# Mutating a minibinder against an EH domain-containing protein

The target is an EH domain-containing protein from Passeriformes.

Target sequence: MKDKAKYDEIFYGLAPDGGKLSGRRAKGWMVASNLPSSVLGRIWQLSDVDRDGMLDHEEFALAGHLIGAKLEGRGLPADLPPRLVPPSKRRHKGSAE

Starting binder sequence: DIEDFLESLSDEDLKKFFKEFKEMVKEVKKEYKEALKEADDEDKEEIEEFYNAKEKVIIDIWFDLYEVLAERGNPKLFEELAKIL

A model of the two together, with the target as the first chain:
């Protein structure tokens, strides 16, 4: 993950509640990229790894990474590659049990 | 305040709003493509501004829906929301 410290600064500047940002608090930042709405929605969906409707600081940094990739002209993955999943959100052998 | 409005809806009314939003997005995308196809170079900037304003409203509503559906635990509509944009 590139520039994690940069994204953390932005994340905390958006005043997260309980360590998470809602889409409402993050949408201004995302819309400022000028990416199409379909791209932004896809980025949000990919970044919300635990699907709780909000982004923690690791998921937010992932969103920033994906926005940057898209702005450089790269495509978005259909599914998040394992190497991009935040370490704290990766499945373990024993996590299901 | 769109989020307060959405939070006030019954589950049934939220489903109706969701369907209407889905159709609105499809219609806006179709109109934009048709407008660009027919546009002269002079008109393209104005058309893009007009539809950029619509896209900002759409993404604003989309984020509010995303949050409301996640809170209600409606996994079917929550997953469908990802397909709308």
């Amino acid at each position: 993950m590139k520039d994690k410290a940069k994204y953390d600064e932005i994340f905390y500047g958006l005043a997260p509640d309980g360590g998470k940002l809602s889409g409402r608090r993050a949408k201004g930042w995302m819309v400022a990229s000028n990416l199409p709405s379909s791209v932004l929605g896809r980025i949000w969906q990919l970044s919300d790894v635990d699907r709780d409707g909000m982004l923690d600081h690791e998921e937010f940094a992932l969103a920033g990474h994906l926005i940057g990739a898209k702005l450089e002209g790269r495509g978005l993955p259909a599914d998040l590659p394992p190497r991009l999943v935040p370490p704290s959100k990766r499945r373990h052998k024993g996590s299901a049990e | 305040d769109i989020e307060d409005f959405l939070e006030s809806l019954s589950d049934e009314d939220l489903k109706k709003f969701f369907k209407e939003f889905k159709e609105m997005v499809k219609e806006v995308k179709k109109e934009y493509k048709e407008a660009l196809k027919e546009a002269d170079d002079e008109d393209k900037e104005e058309i893009e501004e007009f539809y950029n304003a619509k896209e900002k409203v759409i993404i604003d509503i989309w984020f509010d829906l995303y949050e409301v559906l996640a809170e209600r635990g409606n996994p079917k509509l929550f997953e469908e929301l990802a397909k709308i944009l």

All structures and binding outcomes here are computer predictions, not measurements.

## 1. Glu3→Phe/Asp60→Ser

The mutations remove acidic side chains from the binder's first and third helices. The starting design has no reliable placement on the target, so neither old residue has known contacts.

Computed binding goes up, and this variant becomes the reference, the best design so far and the basis for further mutations. Phe3 lies against the target's Arg24, while Ser60 touches its Lys27 and hydrogen-bonds to it through backbone and side chain. An aromatic ring suits arginine's flat guanidinium group, but either mutation could be responsible.

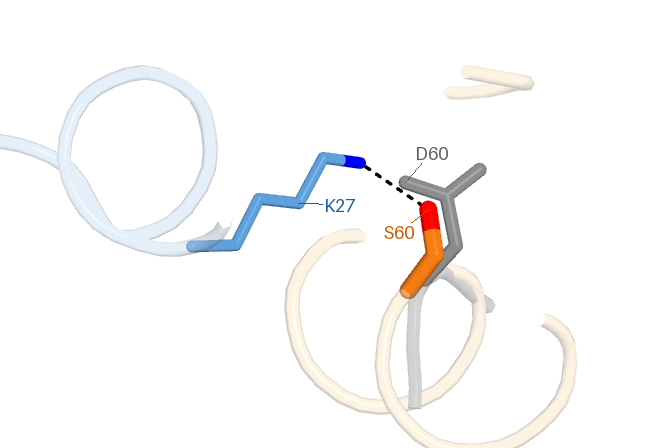
Asp60→Ser beside target Lys27, with the old side chain gray, the new one orange and target residues blue. Only one of the repeated predictions is pictured each time, with dashes for its possible hydrogen bonds; the text follows the consensus of the predictions, so the two can differ.

## 2. Ala82→Leu/Leu85→His

Ala82, in the binder's fourth helix, grazes target Gln45. The terminal Leu85 rests on target Ser37 and Ser38.

The pair is predicted to be damaging and is dropped. The binder no longer docks reliably, perhaps because leucine crowds position 82 or histidine is a poor substitute for a nonpolar contact.

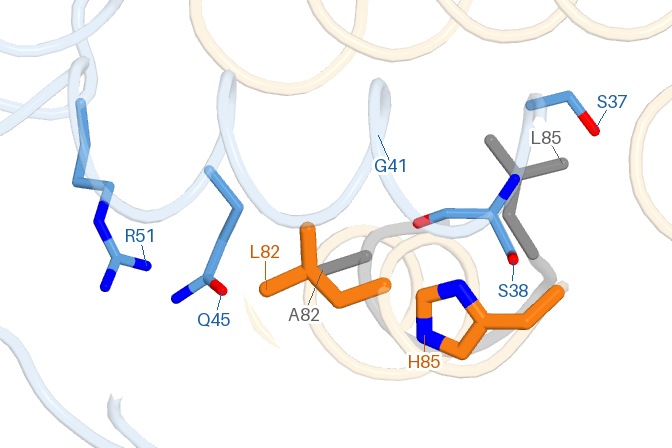
Ala82→Leu/Leu85→His with target Ser37, Ser38, Gly41, Gln45 and Arg51.

## 3. Ile59→Ser/Trp62→Leu

Both positions are in the binder's third helix. Ile59 touches target Ser37, and Trp62 covers target Gly41, Trp44 and Gln45.

Computed binding falls steeply, leaving the reference unchanged. No dependable complex emerges. Glycine leaves room on a helix surface for a broad ring such as tryptophan's, and shrinking both binder side chains probably leaves this patch underfilled.

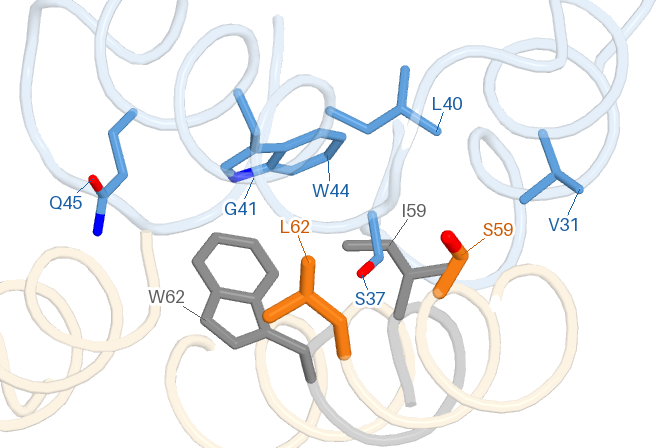
Ile59→Ser/Trp62→Leu with target Val31, Ser37, Leu40, Gly41, Trp44 and Gln45.

## 4. Phe63→Tyr/Tyr66→Gln/Leu81→Ile

Binder Phe63 sits among the target's Gly23, Lys27, Met30 and Trp44. Tyr66 contacts target Trp44, Asp48 and Gly53 and hydrogen-bonds to Asp48. Leu81 has no lasting target contact.

This set is predicted to be severely damaging and is discarded. With the binder's position now uncertain, the cause can only be inferred: a hydroxyl at 63 may be hard to bury, and glutamine at 66 lacks the ring that meets Trp44.

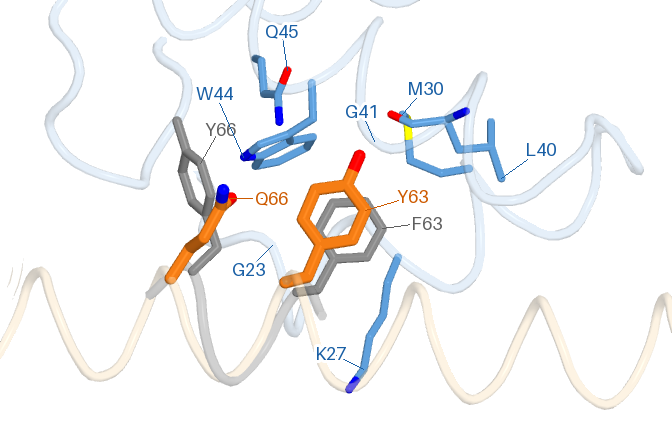
Phe63→Tyr/Tyr66→Gln laid onto the reference pose, with target Gly23, Lys27, Met30, Trp44 and nearby residues.

## 5. Ser60→Trp

In the reference, binder Ser60 touches and hydrogen-bonds to target Lys27.

Tryptophan is predicted to be tolerated, with binding about level, and serine stays. Trp60 gives up the hydrogen bonds but lies against the target's Lys27 and Gly28. The added surface may offset the loss, or the bonds may contribute little. Either way, the position appears to have room.

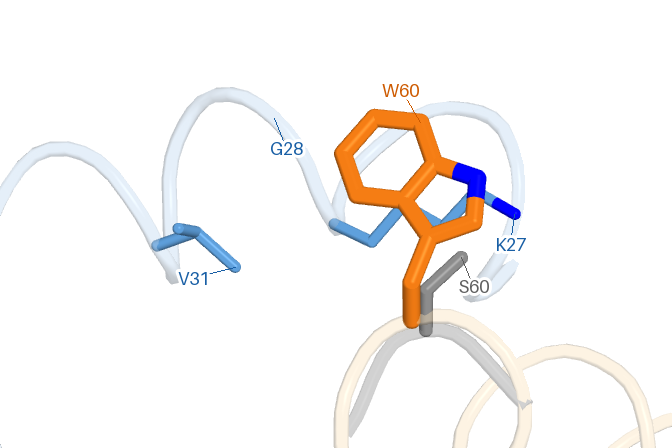
Ser60→Trp beside target Lys27, Gly28 and Val31.

## 6. Phe63→Met/Glu79→Asn

Binder Phe63 fills the site lined by target Gly23, Lys27, Met30 and Trp44. Glu79, in the fourth helix, only brushes target Arg51.

Together the mutations are predicted to be advantageous, and both enter the reference. Met63 meets the same residues as phenylalanine, while Asn79 holds no persistent contact. A flexible nonpolar chain may fit the site more comfortably than a rigid ring, though the contacts do not show which mutation helps.

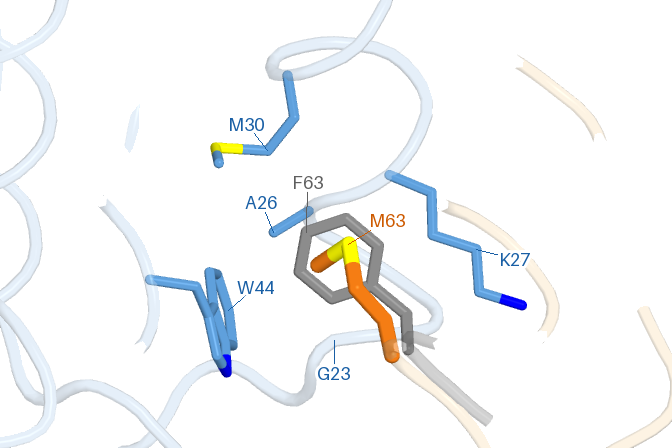
Phe63→Met among target Gly23, Ala26, Lys27, Met30 and Trp44.

## 7. Ile59→Phe

Binder Ile59 now touches the target's Ser37 and Leu40.

Computed binding goes up, and Phe59 is carried forward. The ring keeps both contacts and extends to target Lys27, Met30 and Val31. Nearby, binder Met63 loses touch with Met30, and binder Glu55 now bonds to target Ser37 through its backbone instead of its side chain. This lone mutation suggests that isoleucine was too small for a largely hydrophobic site spanning two target helices.

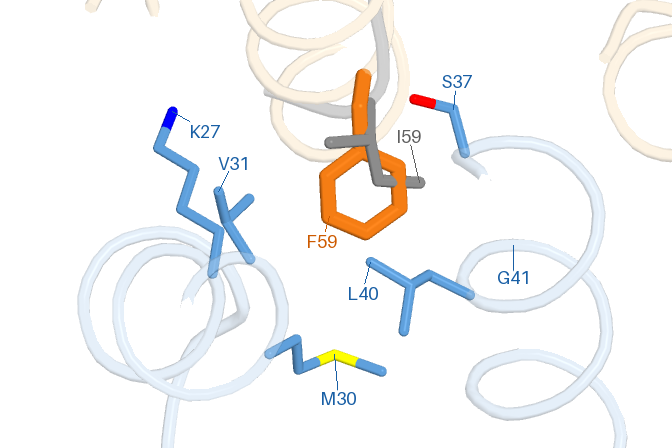
Ile59→Phe among target Lys27, Met30, Val31, Ser37, Leu40 and Gly41.

## 8. Ala82→Asn

The binder's small Ala82 makes only glancing contact with target Gln45.

Down goes computed binding, so alanine is retained. Asn82 lies against Gln45 and hydrogen-bonds to it through backbone and side chain, but the backbone bond from binder Glu55 to target Ser37 disappears. New polar contacts need not pay off: they replace bonds to water and may shift the binder elsewhere.

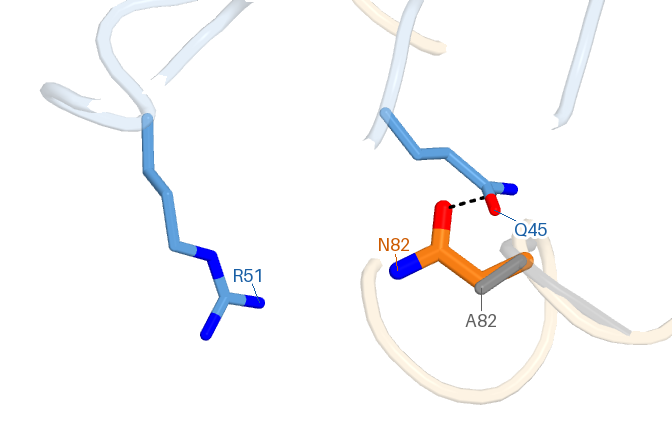
Ala82→Asn near target Gln45 and Arg51.

## 9. Asp1→Asn/Tyr66→Phe/Leu85→Lys

Binder Asp1 forms a salt bridge with target Lys27, and Leu85 touches target Ser38. Tyr66 lies along the target's Trp44, Asp48 and Gly53, hydrogen-bonding to Asp48.

The predicted damage is large, and none of the mutations is kept. No trustworthy binding mode remains. Asparagine lacks the charge for the salt bridge, phenylalanine lacks the hydroxyl for Asp48, and lysine puts a charge on a nonpolar contact. Any of these could contribute.

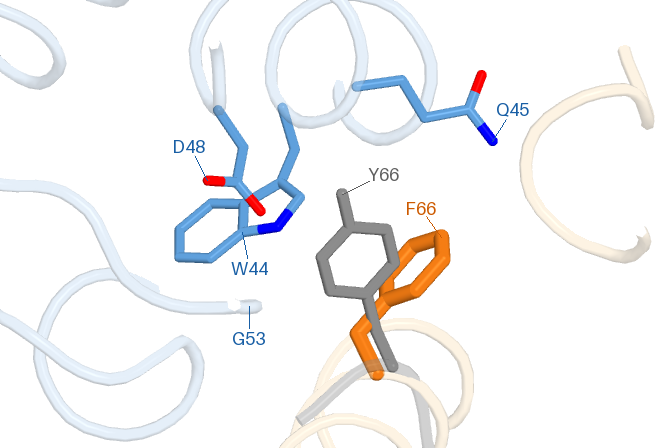
Tyr66→Phe with target Trp44, Gln45, Asp48 and Gly53.

## 10. Asp1→Tyr

This step changes only the binder's first residue, which touches target Lys27 and pairs with its charge.

Computed binding drops sharply, and the reference stands. Tyr1 finds no stable partner. Binder Asp4 also loses its salt bridge to target Arg24, and Glu55 its backbone bond to target Ser37. A new bridge from binder Glu67 to Arg24 does not make up the difference. The acidic terminus probably helps hold the binder against this basic patch.

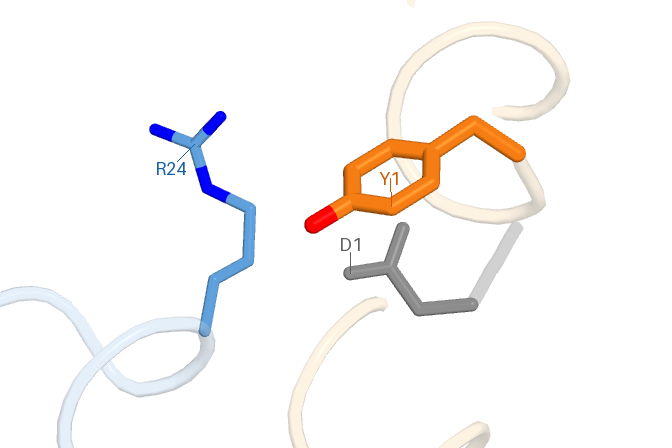
Asp1→Tyr near target Arg24, with the old binder laid onto the new pose.

## 11. Asp1→Ala

The same binder aspartate, the partner of target Lys27, is now cut back to a methyl group.

Alanine is predicted to be damaging, though less so than tyrosine, and Asp1 remains. Ala1 makes no sustained contact, and binder Asp4 and Glu55 lose the same bonds as before. Since both a small and a large replacement fare worse, the missing charge is the likely common cause, with tyrosine's bulk perhaps adding to the cost.

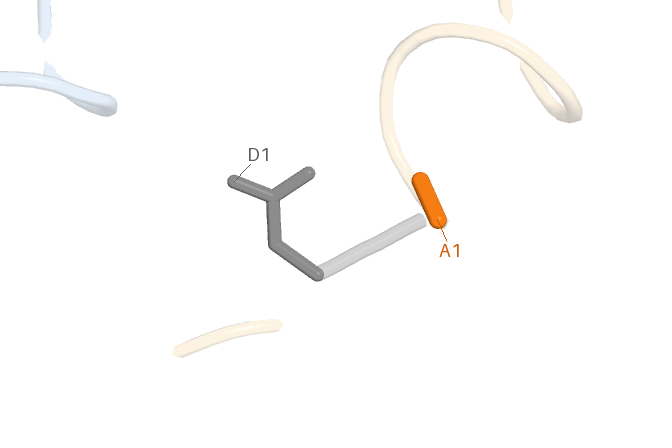
Asp1→Ala, with the old binder laid onto the new pose and no target residue close enough to draw.

## 12. Phe3→Glu/Glu67→Gln/Ala82→Asn

Binder Phe3 leans on target Arg24, Glu67 touches target Ser22, and Ala82 skims target Gln45.

The combination sends computed binding down and is set aside. Glu3 scarcely reaches Arg24 despite its complementary charge, and Gln67 only brushes the target's Ser22, Gly23, Arg24 and Gly53. Asn82 again hydrogen-bonds to Gln45, while binder Glu55 switches from backbone to side chain in bonding to target Ser37. Because Asn82 is unfavorable alone, the other mutations cannot be judged separately.

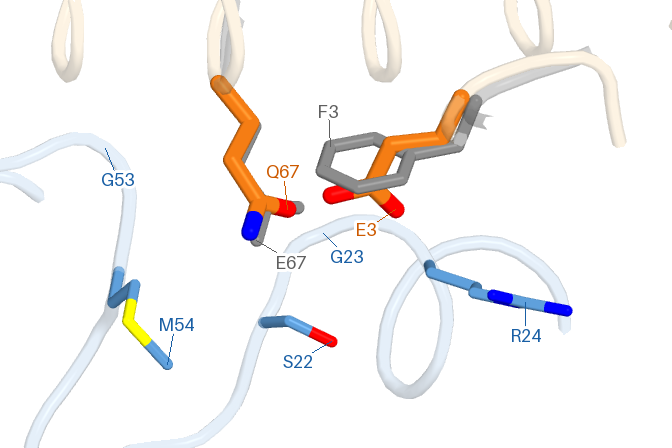
Phe3→Glu/Glu67→Gln with target Ser22, Gly23, Arg24, Gly53 and Met54.

## 13. Tyr66→Phe/Glu67→Arg/Ala70→Val

These binder residues face the target's loops. Tyr66 hydrogen-bonds to target Asp48 and touches Trp44 and Gly53, Glu67 meets target Ser22, and Ala70 meets target Asp52.

A large fall in computed binding follows, so the reference holds. The complex becomes ill-defined. The hydroxyl at 66 is again missing, but arginine may also be repelled by target Arg24, and branched valine may crowd the loop or weaken the binder's helix.

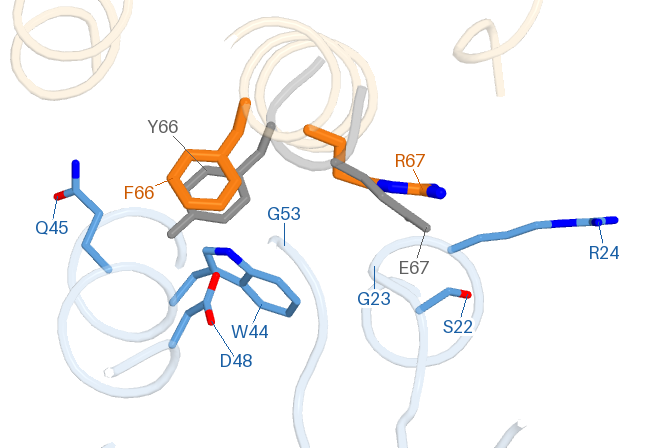
Tyr66→Phe/Glu67→Arg with target Ser22, Arg24, Trp44, Asp48 and nearby residues.

## 14. Phe59→Leu/Asn79→Leu/Leu85→Ala

Binder Phe59 spans the target's Lys27, Met30, Val31, Ser37 and Leu40. Asn79 is in marginal contact with target Arg51, and Leu85 rests on target Ser38.

The mutations are predicted to be strongly damaging and are not adopted. The binder has no settled position. Leucine at 59 plausibly underfills the site, as isoleucine seems to, although the shortened residue 85 and newly hydrophobic 79 may share the blame.

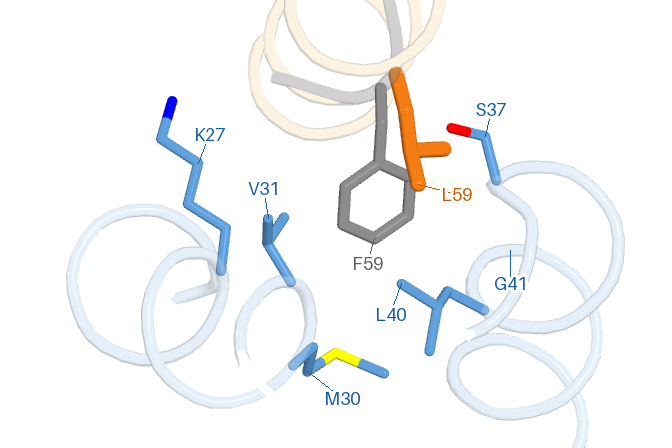
Phe59→Leu laid onto the reference pose, with target Lys27, Met30, Val31, Ser37, Leu40 and Gly41.

## 15. Lys56→Leu/Phe59→Ser/Ala82→His

Binder Lys56 lies against target Val31, next to the site filled by Phe59. Ala82 is just within reach of target Gln45.

Computed binding goes far down, and the reference is unchanged. Docking is unreliable, most plausibly because small, polar serine leaves the hydrophobic site empty. That would mask any separate effect of Leu56 or His82.

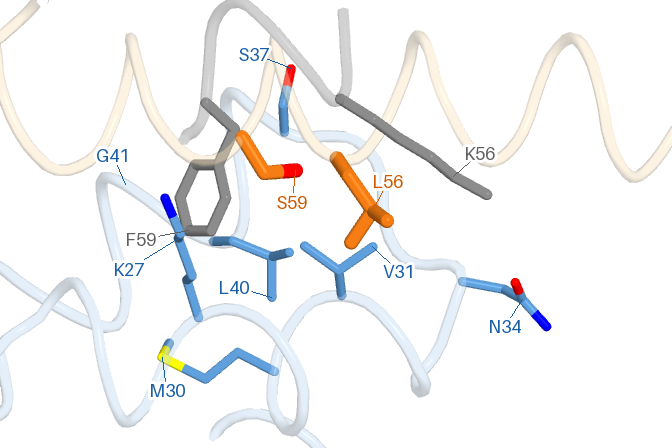
Lys56→Leu/Phe59→Ser with target Met30, Val31, Ser37, Leu40 and nearby residues.

## 16. Lys29→Arg/Lys56→Ile/Glu71→Lys

Binder Lys56 touches target Val31. Lys29, in the second helix, and Glu71, in the third, have no regular target partners.

This trio is predicted to be advantageous and passes into the reference. Arg29 hydrogen-bonds to target Ser37, Ile56 keeps the Val31 contact, and Lys71 remains uninvolved. Binder Glu55 now bonds to Ser37 through its side chain instead of its backbone, and Glu67 gains a hydrogen bond to target Ser22 and contact with Met54. Arginine's reach and isoleucine's nonpolar match to valine are both plausible contributors.

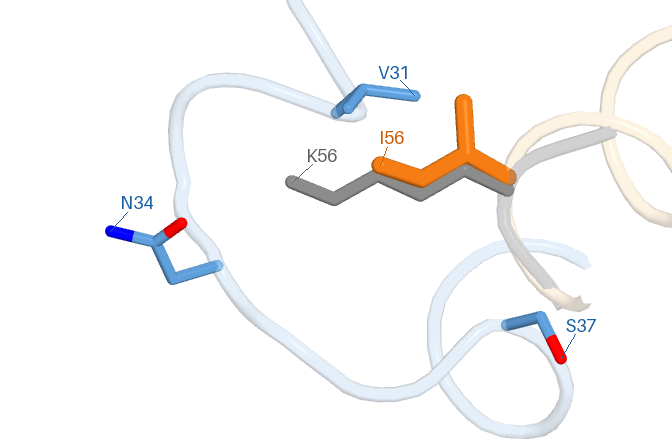
Lys56→Ile near target Val31, Asn34 and Ser37.

## 17. Ile56→Lys/Ala82→Ile

Binder Ile56 sits against target Val31, while Ala82 lightly touches target Gln45.

Computed binding goes down, and the pair is left out. Lys56 still meets Val31, and Ile82 presses against Gln45, which loses contact with binder Trp62. Binder Glu67 leaves target Ser22 and bonds to the backbone of Arg24. Bulk at 82 may disturb the tryptophan's fit, or lysine may suit Val31 less well.

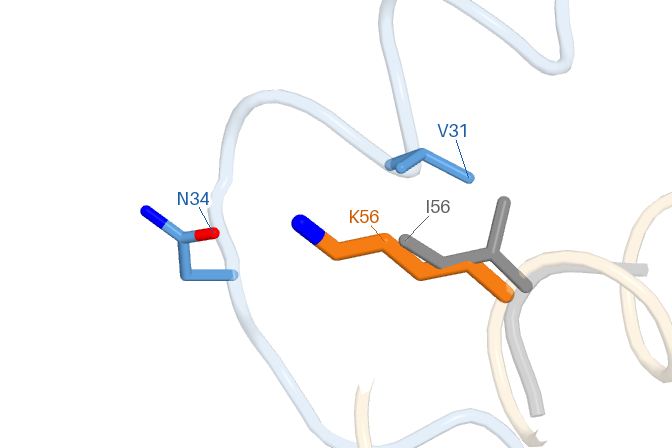
Ile56→Lys near target Val31 and Asn34.

## What the target wants from a binder

The best design overall comes from step 16 and carries Glu3→Phe/Lys29→Arg/Lys56→Ile/Ile59→Phe/Asp60→Ser/Phe63→Met/Glu71→Lys/Glu79→Asn. Its computed binding is far above that of the start, and its interface is modelled with confidence.

Final binder sequence: DIFDFLESLSDEDLKKFFKEFKEMVKEVRKEYKEALKEADDEDKEEIEEFYNAKEIVIFSIWMDLYEVLAKRGNPKLFNELAKIL

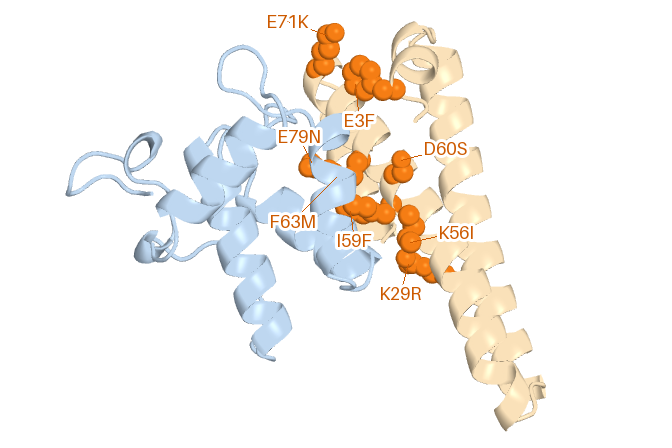
The final complex, with the target pale blue, the binder pale orange and side chains that differ from the start as orange spheres.

The predictions favor a hydrophobic stripe along the binder's third helix. The clearest preference is for phenylalanine at 59, reaching target Met30, Val31 and Leu40. Beside it, the best design has nonpolar Ile56 on target Val31, broad Trp62 over target Gly41 and Trp44, and flexible Met63 between target Lys27 and Trp44. Tyr66 offers a ring to Trp44 and a hydroxyl to target Asp48. Support for these four comes only from combined mutations. Position 60 accepts serine or tryptophan.

Around this stripe, the predictions favor acidic residues facing the target's Arg24 and Lys27. In the final model, binder Asp1 and Asp4 form salt bridges with Arg24 and Asp64 with Lys27, while Phe3 lies against Arg24. Binder Arg29 and Glu55 hydrogen-bond to target Ser37, and Glu67 to target Ser22 and the Gly23 backbone. Binder Ala70, Phe78 and Leu85 complete the rim at target Asp52, Arg51 and Ser38, respectively.

The predictions argue against removing the charge at binder position 1 or shrinking 59. Every variant that replaces Trp62, Tyr66 or Leu85, or enlarges Ala82, also fares worse, although only Ala82→Asn is tested alone. That mutation adds hydrogen bonds to the target and still lowers computed binding.